Reshaping an antibody Fv against a Hymenobacter TUDOR domain protein

The starting design is an antibody Fv, with a heavy and a light chain, modelled against a hypervirulence associated TUDOR domain-containing protein from Hymenobacter. All structures and binding effects here are computed and would need confirming by experiment.

Target, possibly one domain of the protein: MSKEPRSSTFSVGQRVEASHSNPKYNQRQGPITEKVGGGVYAVRFAERTRTVAKRTVTDPAETKNFKLGSLQLVAAAQAPDGEPGAAVQGTLFG

Starting design: VH: QVQLLESGGKLVKPGGSLRLSCAASGFTFSKHRMIWIRQAPGKGLEWISYINENNDFTIYADSLMGRFTISRDNAKNSLYLQMNSLRTEDTAVYYCARVGALDELRGNGGLKLDHWGQGTLVTVSS VL: DIVMTQSPLSLPVTPGEPASISCRSSQSLLDNDGNNDLEWYLQKPGQSPQLLIYLASNRFSGVPDRFSGSGSGTDFTLKISRVEAEDAGVYYCMQSFLFPLTFGGGTKVEIK

The two are predicted to dock like this:
């Protein structure tokens, strides 16, 4: 076991929620797809819709970069099974 | 062969403006993130700015106080640094550097600056 | 900002002898993937910097195997097993863990 303390960072595959001044990106969730370095991460957003002034606005799927301080891990307690995308069937071969 | 060549450095007066260029060749420029770094005479290295593969994500050292703008033109294989309101403490050799491709594991940390230009000297003096 | 402290400031070395350069960070550079986000560069006299080591211990392509990097967390070392004349210059560590990217103050290696 390493005696060196680990700093808080994210890893590829973790699901996060972004904070951003542009409503197109604010409170959007998605997996981290790349650790860019220097505390910067690429996050993939799925398409979403929202209502603005009685209109439906579609925010398209896209990948966007964020600094560490703009991201927060998504709590898994809300997911039906709380599972990541892991291959459960592979471990249940037995 | 990978080449980076800075240009545009010259003597300017305090309060002036200057645009530096970095011409890239020998690699697919549009697939690489780029960084500006400067070195004052007889001093160490100081990071200035970062830009991703396009113009939609940039980061600057706070010490620049919004005076510099990084940009790129992928069609011209060129990186730029627009410098405004220049001060004597901005006197330095300015290098462009390429962020190397990721290793075998996507999302690994770190930023390896695997190629640097020769530098261009900016002198800010009354 | 992460402060990078290098020692020694100056290192005179007899050719063929080993050299060791220390770099310390004000906070851990060890990320969740087990990488230490620390790079080493050499600036030879009159030249721009060149990459030697990335992620604390990986030699960049074309760097001789007499160069090795080690360390974890906050303490890092660059070693040259047998110094050659062309190794003279200023060695810099850089952390790439968090922007702003920051460099150590440099270690000048001089051939006696």
């Amino acid at each position: 076991m390493s005696k060196e303390p680990r700093s808080s960072t994210f890893s590829v595959g973790q699901r996060v929620e972004a904070s951003h001044s542009n409503p197109k990106y604010n409170q959007r969730q998605g997996p981290i797809t790349e650790k860019v370095g220097g505390g910067v991460y690429a996050v993939r957003f799925a398409e979403r819709t929202r209502t603005v002034a009685k209109r439906t606005v579609t925010d398209p799927a896209e990948t966007k970069n964020f600094k560490l301080g703009s991201l927060q891990l998504v709590a898994a307690a809300q997911a039906p099974d709380g599972e990541p995308g892991a291959a459960v069937q592979g471990t249940l071969f037995g | 062969q990978v080449q980076l060549l800075e240009s545009g450095g010259k003597l300017v007066k305090p309060g002036g403006s200057l645009r530096l260029s970095c011409a890239a060749s020998g690699f697919t420029f549009s697939k690489h993130r780029m960084i500006w770094i400067r070195q004052a005479p007889g001093k160490g290295l100081e990071w200035i700015s970062y830009i991703n593969e396009n113009n939609d994500f940039t980061i600057y050292a706070d010490s620049l106080m919004g005076r510099f703008t990084i940009s790129r033109d992928n069609a011209k294989n060129s990186l730029y640094l627009q410098m405004n309101s220049l001060r004597t403490e901005d006197t330095a050799v300015y290098y462009c550097a390429r962020v190397g491709a990721l290793d075998e594991l996507r999302g690994n940390g770190g930023l390896k600056l695997d190629h640097w230009g020769q530098g261009t000297l900016v002198t800010v003096s009354s | 900002d992460i402060v990078m402290t290098q020692s020694p400031l100056s290192l005179p070395v007899t050719p063929g002898e080993p050299a060791s350069i220390s770099c310390r960070s004000s906070q851990s550079l060890l990320d969740n993937d087990g990488n230490n986000d620390l790079e080493w560069y050499l600036q030879k006299p009159g030249q721009s910097p060149q990459l030697l080591i990335y992620l604390a211990s990986n030699r960049f392509s074309g760097v001789p195997d007499r160069f090795s990097g080690s360390g974890s967390g906050t303490d890092f070392t660059l070693k040259i097993s047998r110094v050659e004349a062309e190794d003279a210059g200023v060695y810099y560590c850089m952390q790439s863990f968090l922007f702003p990217l920051t460099f150590g103050g440099g270690t000048k290696v001089e051939i006696k």

Numbering runs sequentially along each chain and follows no antibody scheme. The Fv sits over the target stretch from Glu34 to Val40. Heavy Arg33 forms a salt bridge with target Glu34, as light Asp31 and Asp33 do with target Lys35. Light CDR3 makes backbone hydrogen bonds with target Gly38 and Gly39. On the flanks, light Asn32 hydrogen-bonds to target Thr9, and heavy CDR2 lies against target Asn65 and Lys67.

1. Will swapping heavy asparagine 108 to tryptophan and light leucine 98 to asparagine let the binder engage the target more strongly? Heavy Asn108 grazes target Lys35, and light Leu98 grazes target Gly38, Gly39 and Leu68. No, it is predicted to engage far less strongly, so the start remains the current lead. No reliable bound pose emerges to show which swap is responsible.

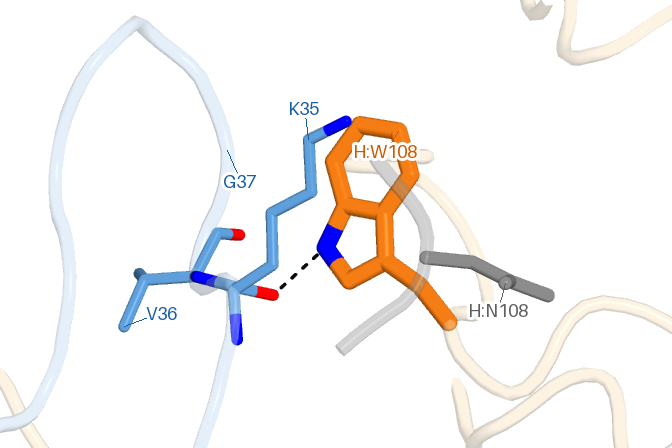
Heavy asparagine 108 to tryptophan near target Lys35, Val36 and Gly37, with the old side chain gray, the new one orange and target residues blue. In every panel, a dashed line is a polar contact in that particular model; only those that persist from model to model count as bonds in the text.

2. Should I prioritize light glycine 34 to alanine with light leucine 98 to tyrosine? The glycine has no lasting target contact, and the leucine only brushes the target. No, deprioritize it; predicted binding falls. The tyrosine hydrogen-bonds to the backbone of target Ser8 and rests on target Leu68, while the alanine stays out of contact. These contacts do not explain the loss.

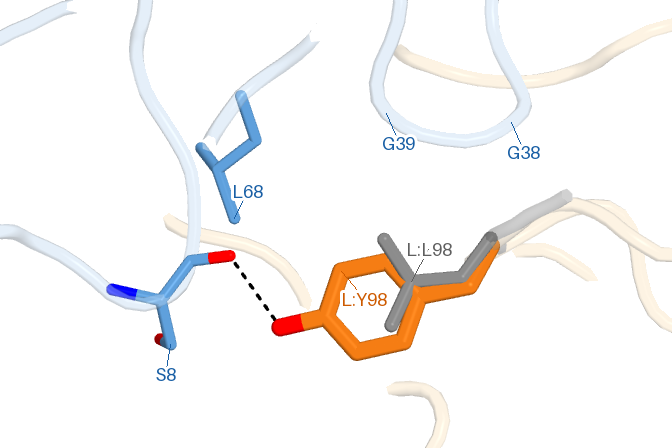
Light leucine 98 to tyrosine, with target Ser8, Gly38, Gly39 and Leu68.

3. With light serine 28 to phenylalanine and light serine 96 to aspartate, is binding tightened or loosened? Light Ser28 is off the interface, while light Ser96 bonds backbone to backbone with target Gly38. Loosened, by the look of the prediction. That bond survives and the phenylalanine gains no contact, so the cost may lie in placing a charge within light CDR3.

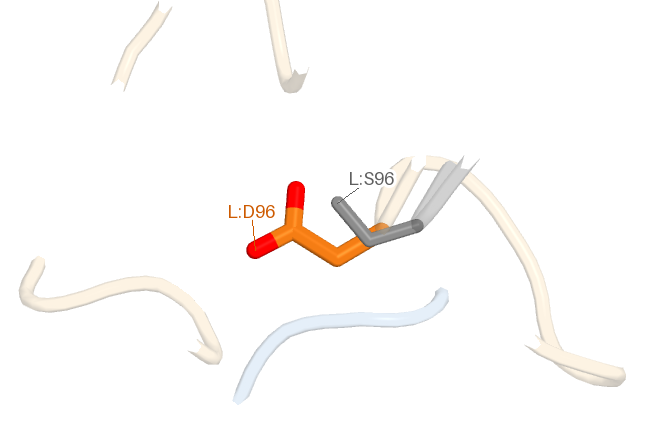
Light serine 96 to aspartate, with no target residue near enough to draw.

4. Does changing light phenylalanine 97 to tryptophan and light phenylalanine 99 to isoleucine strengthen the binder's hold? The first rests on target Thr9 and the second on target Gly38 and Val40, and both make backbone bonds to the target's glycine pair. No, computed binding gets much weaker. The variant cannot be placed with confidence; perhaps these rings shape the loop for its backbone pairing.

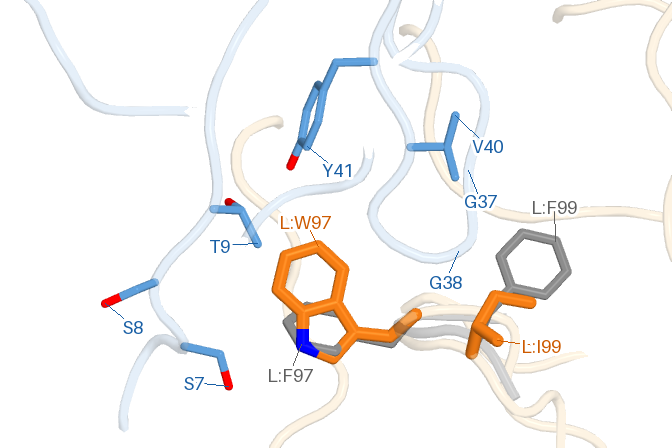
Light phenylalanine 97 to tryptophan and phenylalanine 99 to isoleucine, overlaid on the earlier pose near target Thr9, Gly38 and Val40.

5. Is the variant with heavy arginine 106 to histidine and light aspartate 33 to tryptophan a poorer binder than the current lead? The arginine has no stable contact, but the aspartate hydrogen-bonds to target Ser11 and pairs with target Lys35. Yes, it is predicted to be far poorer. Its pose is uncertain, plausibly because a bulky neutral ring cannot replace a carboxylate beside lysine.

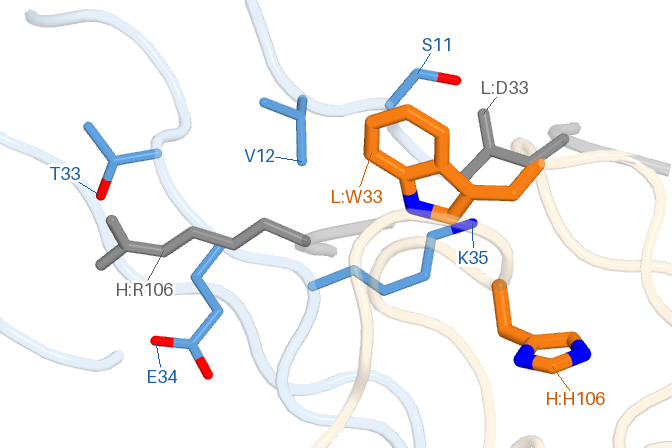
Light aspartate 33 to tryptophan and heavy arginine 106 to histidine, overlaid on the earlier pose near target Ser11, Glu34 and Lys35.

6. Will heavy phenylalanine 57 to leucine and heavy isoleucine 59 to valine make the binder engage more strongly? The phenylalanine lies against target Val40 and Asn65, the isoleucine against target Lys67. No, much weaker engagement is expected. No dependable pose results, and the two smaller side chains may leave this flank underfilled.

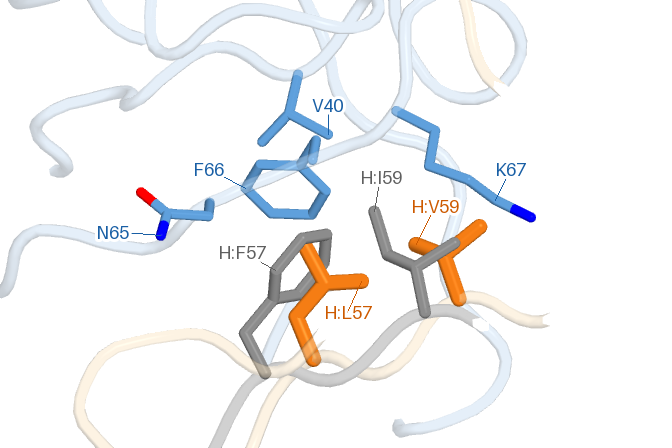
Heavy phenylalanine 57 to leucine and isoleucine 59 to valine, with target Val40, Asn65, Phe66 and Lys67.

7. Should light aspartate 33 to methionine with light phenylalanine 99 to leucine be a priority to make? The aspartate holds target Ser11 and Lys35, and the phenylalanine covers target Gly38 and Val40. No; predicted binding falls sharply. The placement becomes unreliable, which could reflect the lost charge, the lost ring or both.

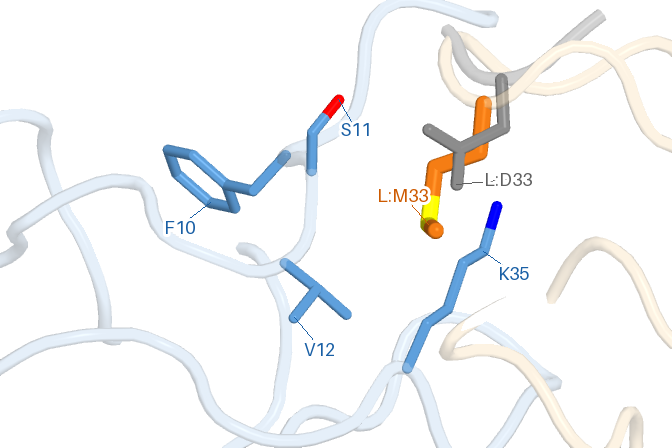
Light aspartate 33 to methionine, with target Phe10, Ser11, Val12 and Lys35.

8. With heavy asparagine 52 to glycine and heavy leucine 111 to glutamate, does binding tighten or loosen? The asparagine skims target Asn65, and the leucine sits on target Gly37. It loosens greatly in the model, with no convincing pose. A carboxylate may be costly to bury against glycine, and the binder's new glycine may make heavy CDR2 too flexible.

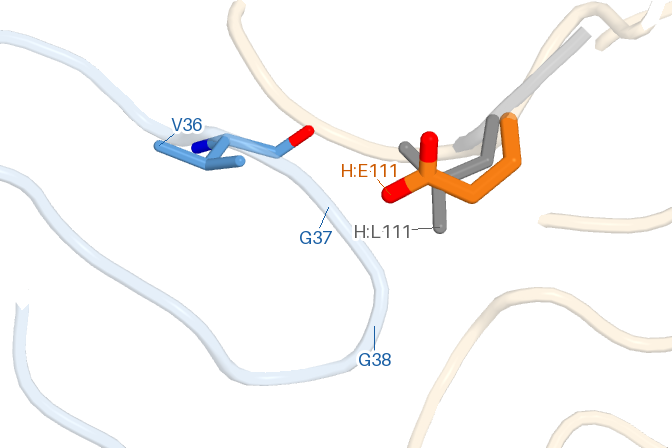
Heavy leucine 111 to glutamate, overlaid on the earlier pose near target Val36, Gly37 and Gly38.

9. Does swapping heavy glycine 107 to isoleucine and heavy asparagine 108 to serine strengthen the hold? The glycine makes no regular contact, and the asparagine just reaches target Lys35. Yes, it strengthens predicted binding, and this variant becomes the current lead. The isoleucine settles against target Val12, while the serine still grazes target Lys35. The new hydrophobic contact is a likely reason, though neither swap is tested alone.

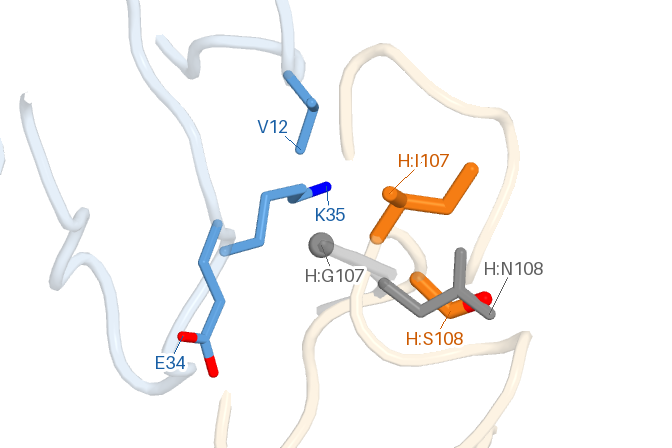
Heavy glycine 107 to isoleucine and asparagine 108 to serine, with target Val12, Glu34 and Lys35.

10. Do heavy leucine 111 to tyrosine and light leucine 98 to aspartate give a poorer binder than the current lead? The heavy leucine covers target Gly37, and the light one brushes target Gly38, Gly39 and Leu68. Yes, a far poorer one by prediction. The pose is unresolved; the tyrosine may crowd the target backbone, or the aspartate may lack a polar partner.

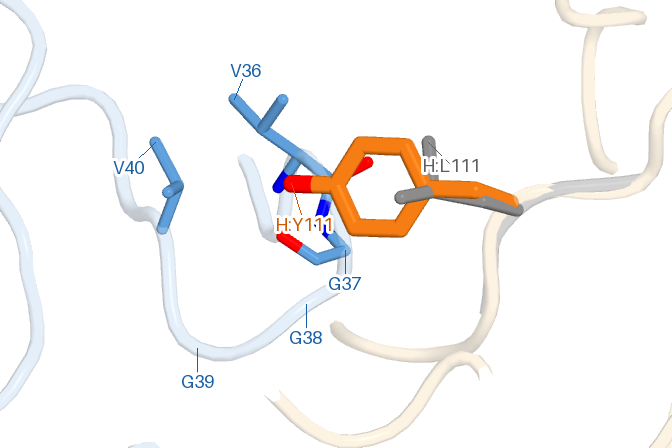
Heavy leucine 111 to tyrosine, overlaid on the earlier pose near target Val36 through Val40.

11. Will heavy arginine 106 to lysine and light aspartate 33 to leucine let the binder engage more strongly? The arginine now grazes target Glu34 and Lys35, and the aspartate still holds target Ser11 and Lys35. No, modelled engagement is far weaker, without a trustworthy pose. Lysine keeps its position's charge, so losing the aspartate's salt bridge and hydrogen bond seems the likelier cause.

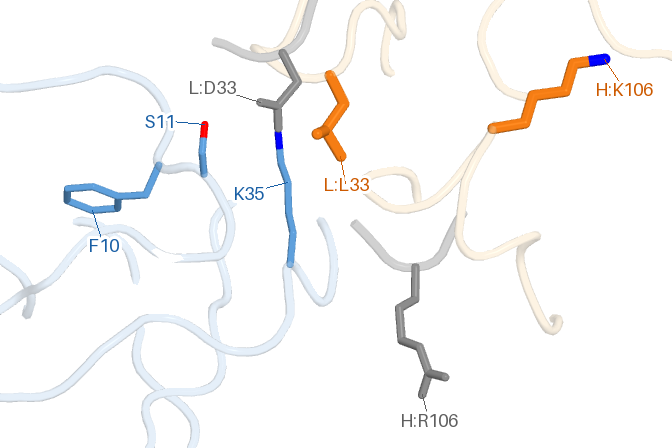
Light aspartate 33 to leucine and heavy arginine 106 to lysine, with target Phe10, Ser11 and Lys35.

12. Should I prioritize heavy leucine 102 to isoleucine with heavy leucine 111 to histidine? Heavy Leu102, initially against target Glu34, has no firm contact in the current lead, while heavy Leu111 remains on target Gly37. No, deprioritize it; computed binding drops steeply. No clear pose emerges, and histidine may suit that glycine surface less well than aliphatic leucine.

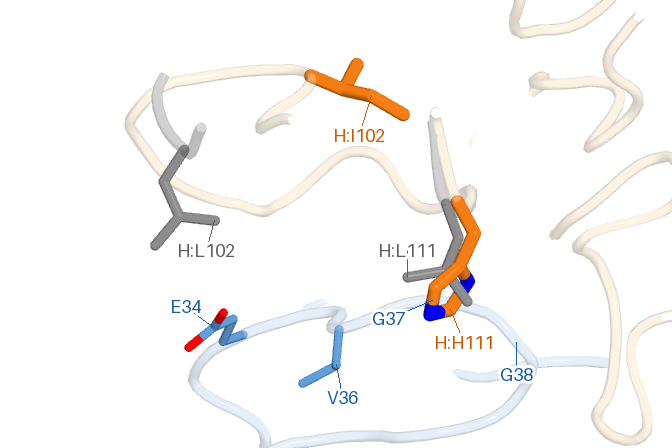
Heavy leucine 111 to histidine and leucine 102 to isoleucine, with target Glu34, Val36, Gly37 and Gly38.

13. With heavy asparagine 52 to histidine and light glutamine 27 to tyrosine, is binding tightened or loosened? The asparagine only skims target Asn65, and the glutamine has no consistent contact. Loosened, going by the model. Yet the histidine meets target Val36 and Asn65, hydrogen-bonding to the latter, and the tyrosine brushes target Ser8. The contacts leave this decline unexplained.

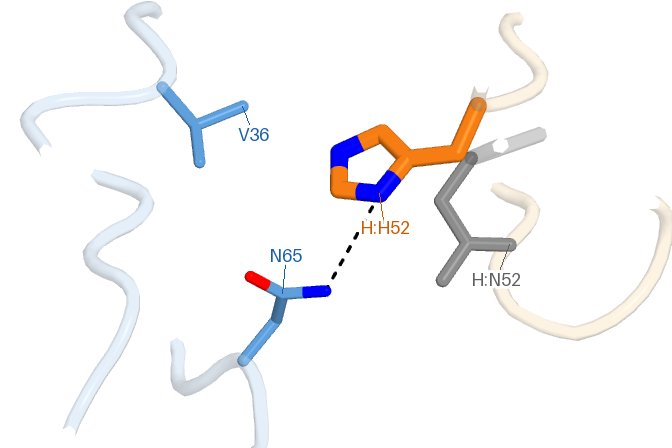
Heavy asparagine 52 to histidine, with target Val36 and Asn65.

14. Does changing light glutamine 27 to methionine and light serine 96 to phenylalanine strengthen the hold? The glutamine is out of contact, and the serine's backbone pairs with target Gly38. No, predicted binding gets much weaker. The methionine gains nothing, the backbone pairing persists, and heavy Arg33 adds a bond to the backbone of target Val36. However, heavy Ile59 and Leu111 lose their packing against target Lys67 and Gly37, suggesting that the new ring shifts the fit.

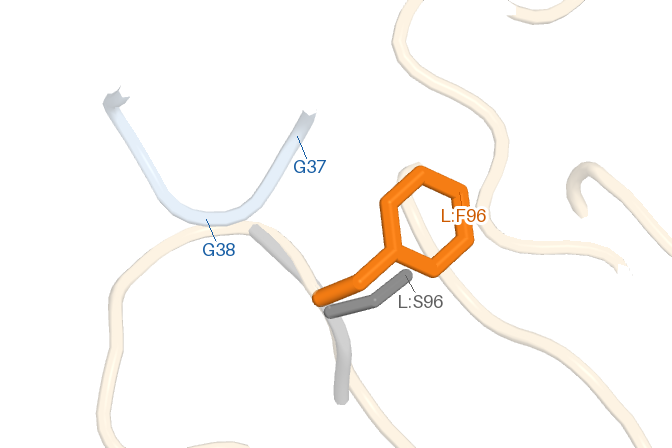
Light serine 96 to phenylalanine, with target Gly37 and Gly38.

15. Is the variant with heavy arginine 33 to lysine and heavy leucine 102 to proline a poorer binder than the current lead? The arginine pairs with target Glu34 and leans on target Val36, while the leucine has no lasting contact. No, it is predicted to be better, and both swaps carry forward. Lysine keeps both interactions, proline grazes target Glu34, and heavy Glu53 now lies near that same negative charge. The contacts offer no clear reason for the gain, though proline may stiffen heavy CDR3 usefully.

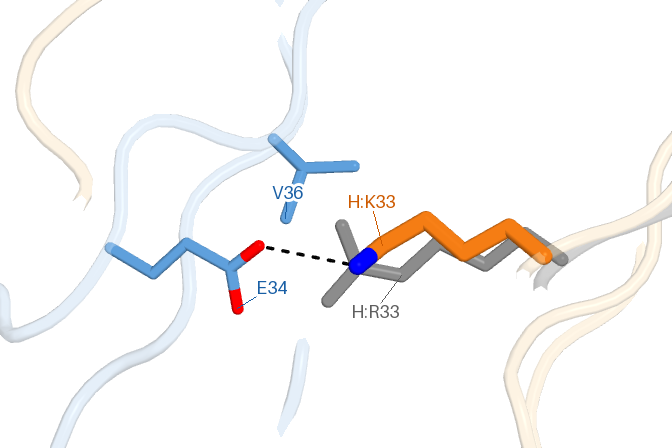
Heavy arginine 33 to lysine, with target Glu34 and Val36.

16. Will light aspartate 37 to glutamine and light leucine 98 to isoleucine let the binder engage more strongly? The aspartate has no stable contact, and the leucine brushes target Gly38, Gly39 and Leu68. Yes, stronger engagement is predicted, and both swaps are kept. Glutamine just reaches target Lys35, and isoleucine retains the same faint contacts. Heavy Phe57 adds packing against target Phe66, and heavy Gly109 bonds backbone to backbone with target Lys35, so the benefit may come from better overall seating.

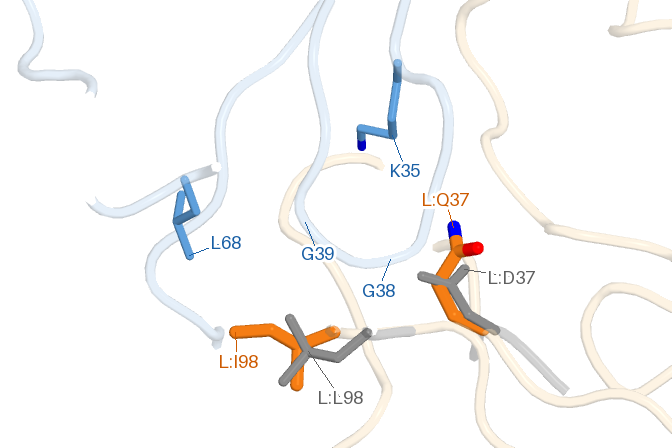
Light leucine 98 to isoleucine and aspartate 37 to glutamine, with target Lys35, Gly38, Gly39 and Leu68.

The best design combines the swaps of rounds 9, 15 and 16, giving heavy Lys33, Pro102, Ile107 and Ser108 with light Gln37 and Ile98. It is predicted to bind far better than the start, through a confidently modelled interface.

Final design: VH: QVQLLESGGKLVKPGGSLRLSCAASGFTFSKHKMIWIRQAPGKGLEWISYINENNDFTIYADSLMGRFTISRDNAKNSLYLQMNSLRTEDTAVYYCARVGAPDELRISGGLKLDHWGQGTLVTVSS VL: DIVMTQSPLSLPVTPGEPASISCRSSQSLLDNDGNNQLEWYLQKPGQSPQLLIYLASNRFSGVPDRFSGSGSGTDFTLKISRVEAEDAGVYYCMQSFIFPLTFGGGTKVEIK

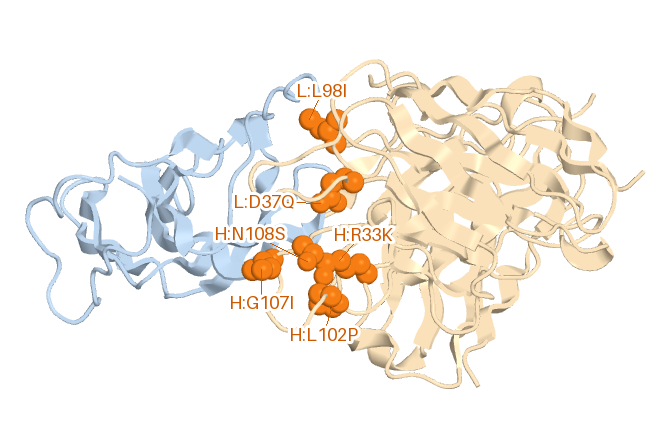
The whole final complex, with the target pale blue, the binder pale orange and side chains that differ from the start as orange spheres.

What does this target want from a binder? The predictions favor complementary charges for target Glu34 and Lys35. Heavy Lys33 and Arg106 pair with the first in the final model, and light Asp31 and Asp33 with the second. They also favor backbone pairing, between heavy CDR3 and target Lys35 and between light CDR3 and target Gly38 and Gly39, with a small neutral serine at light 96 and phenylalanines at light 97 and 99. Light Asn32, never varied, supplies hydrogen bonds to target Thr9.

Around these, the favored side chains are hydrophobic: heavy Leu111 over target Val36 and Gly37, heavy Ile107 on target Val12, and heavy Phe57 and Ile59 along target Asn65 to Lys67. The predictions argue against removing the charge at light 33, putting charged or aromatic residues at heavy 111 or light 96, and trimming the hydrophobic side chains of heavy CDR2 or light 99. Extra contacts alone do not ensure a predicted gain, and because every swap comes paired with another, each single-position preference remains an inference.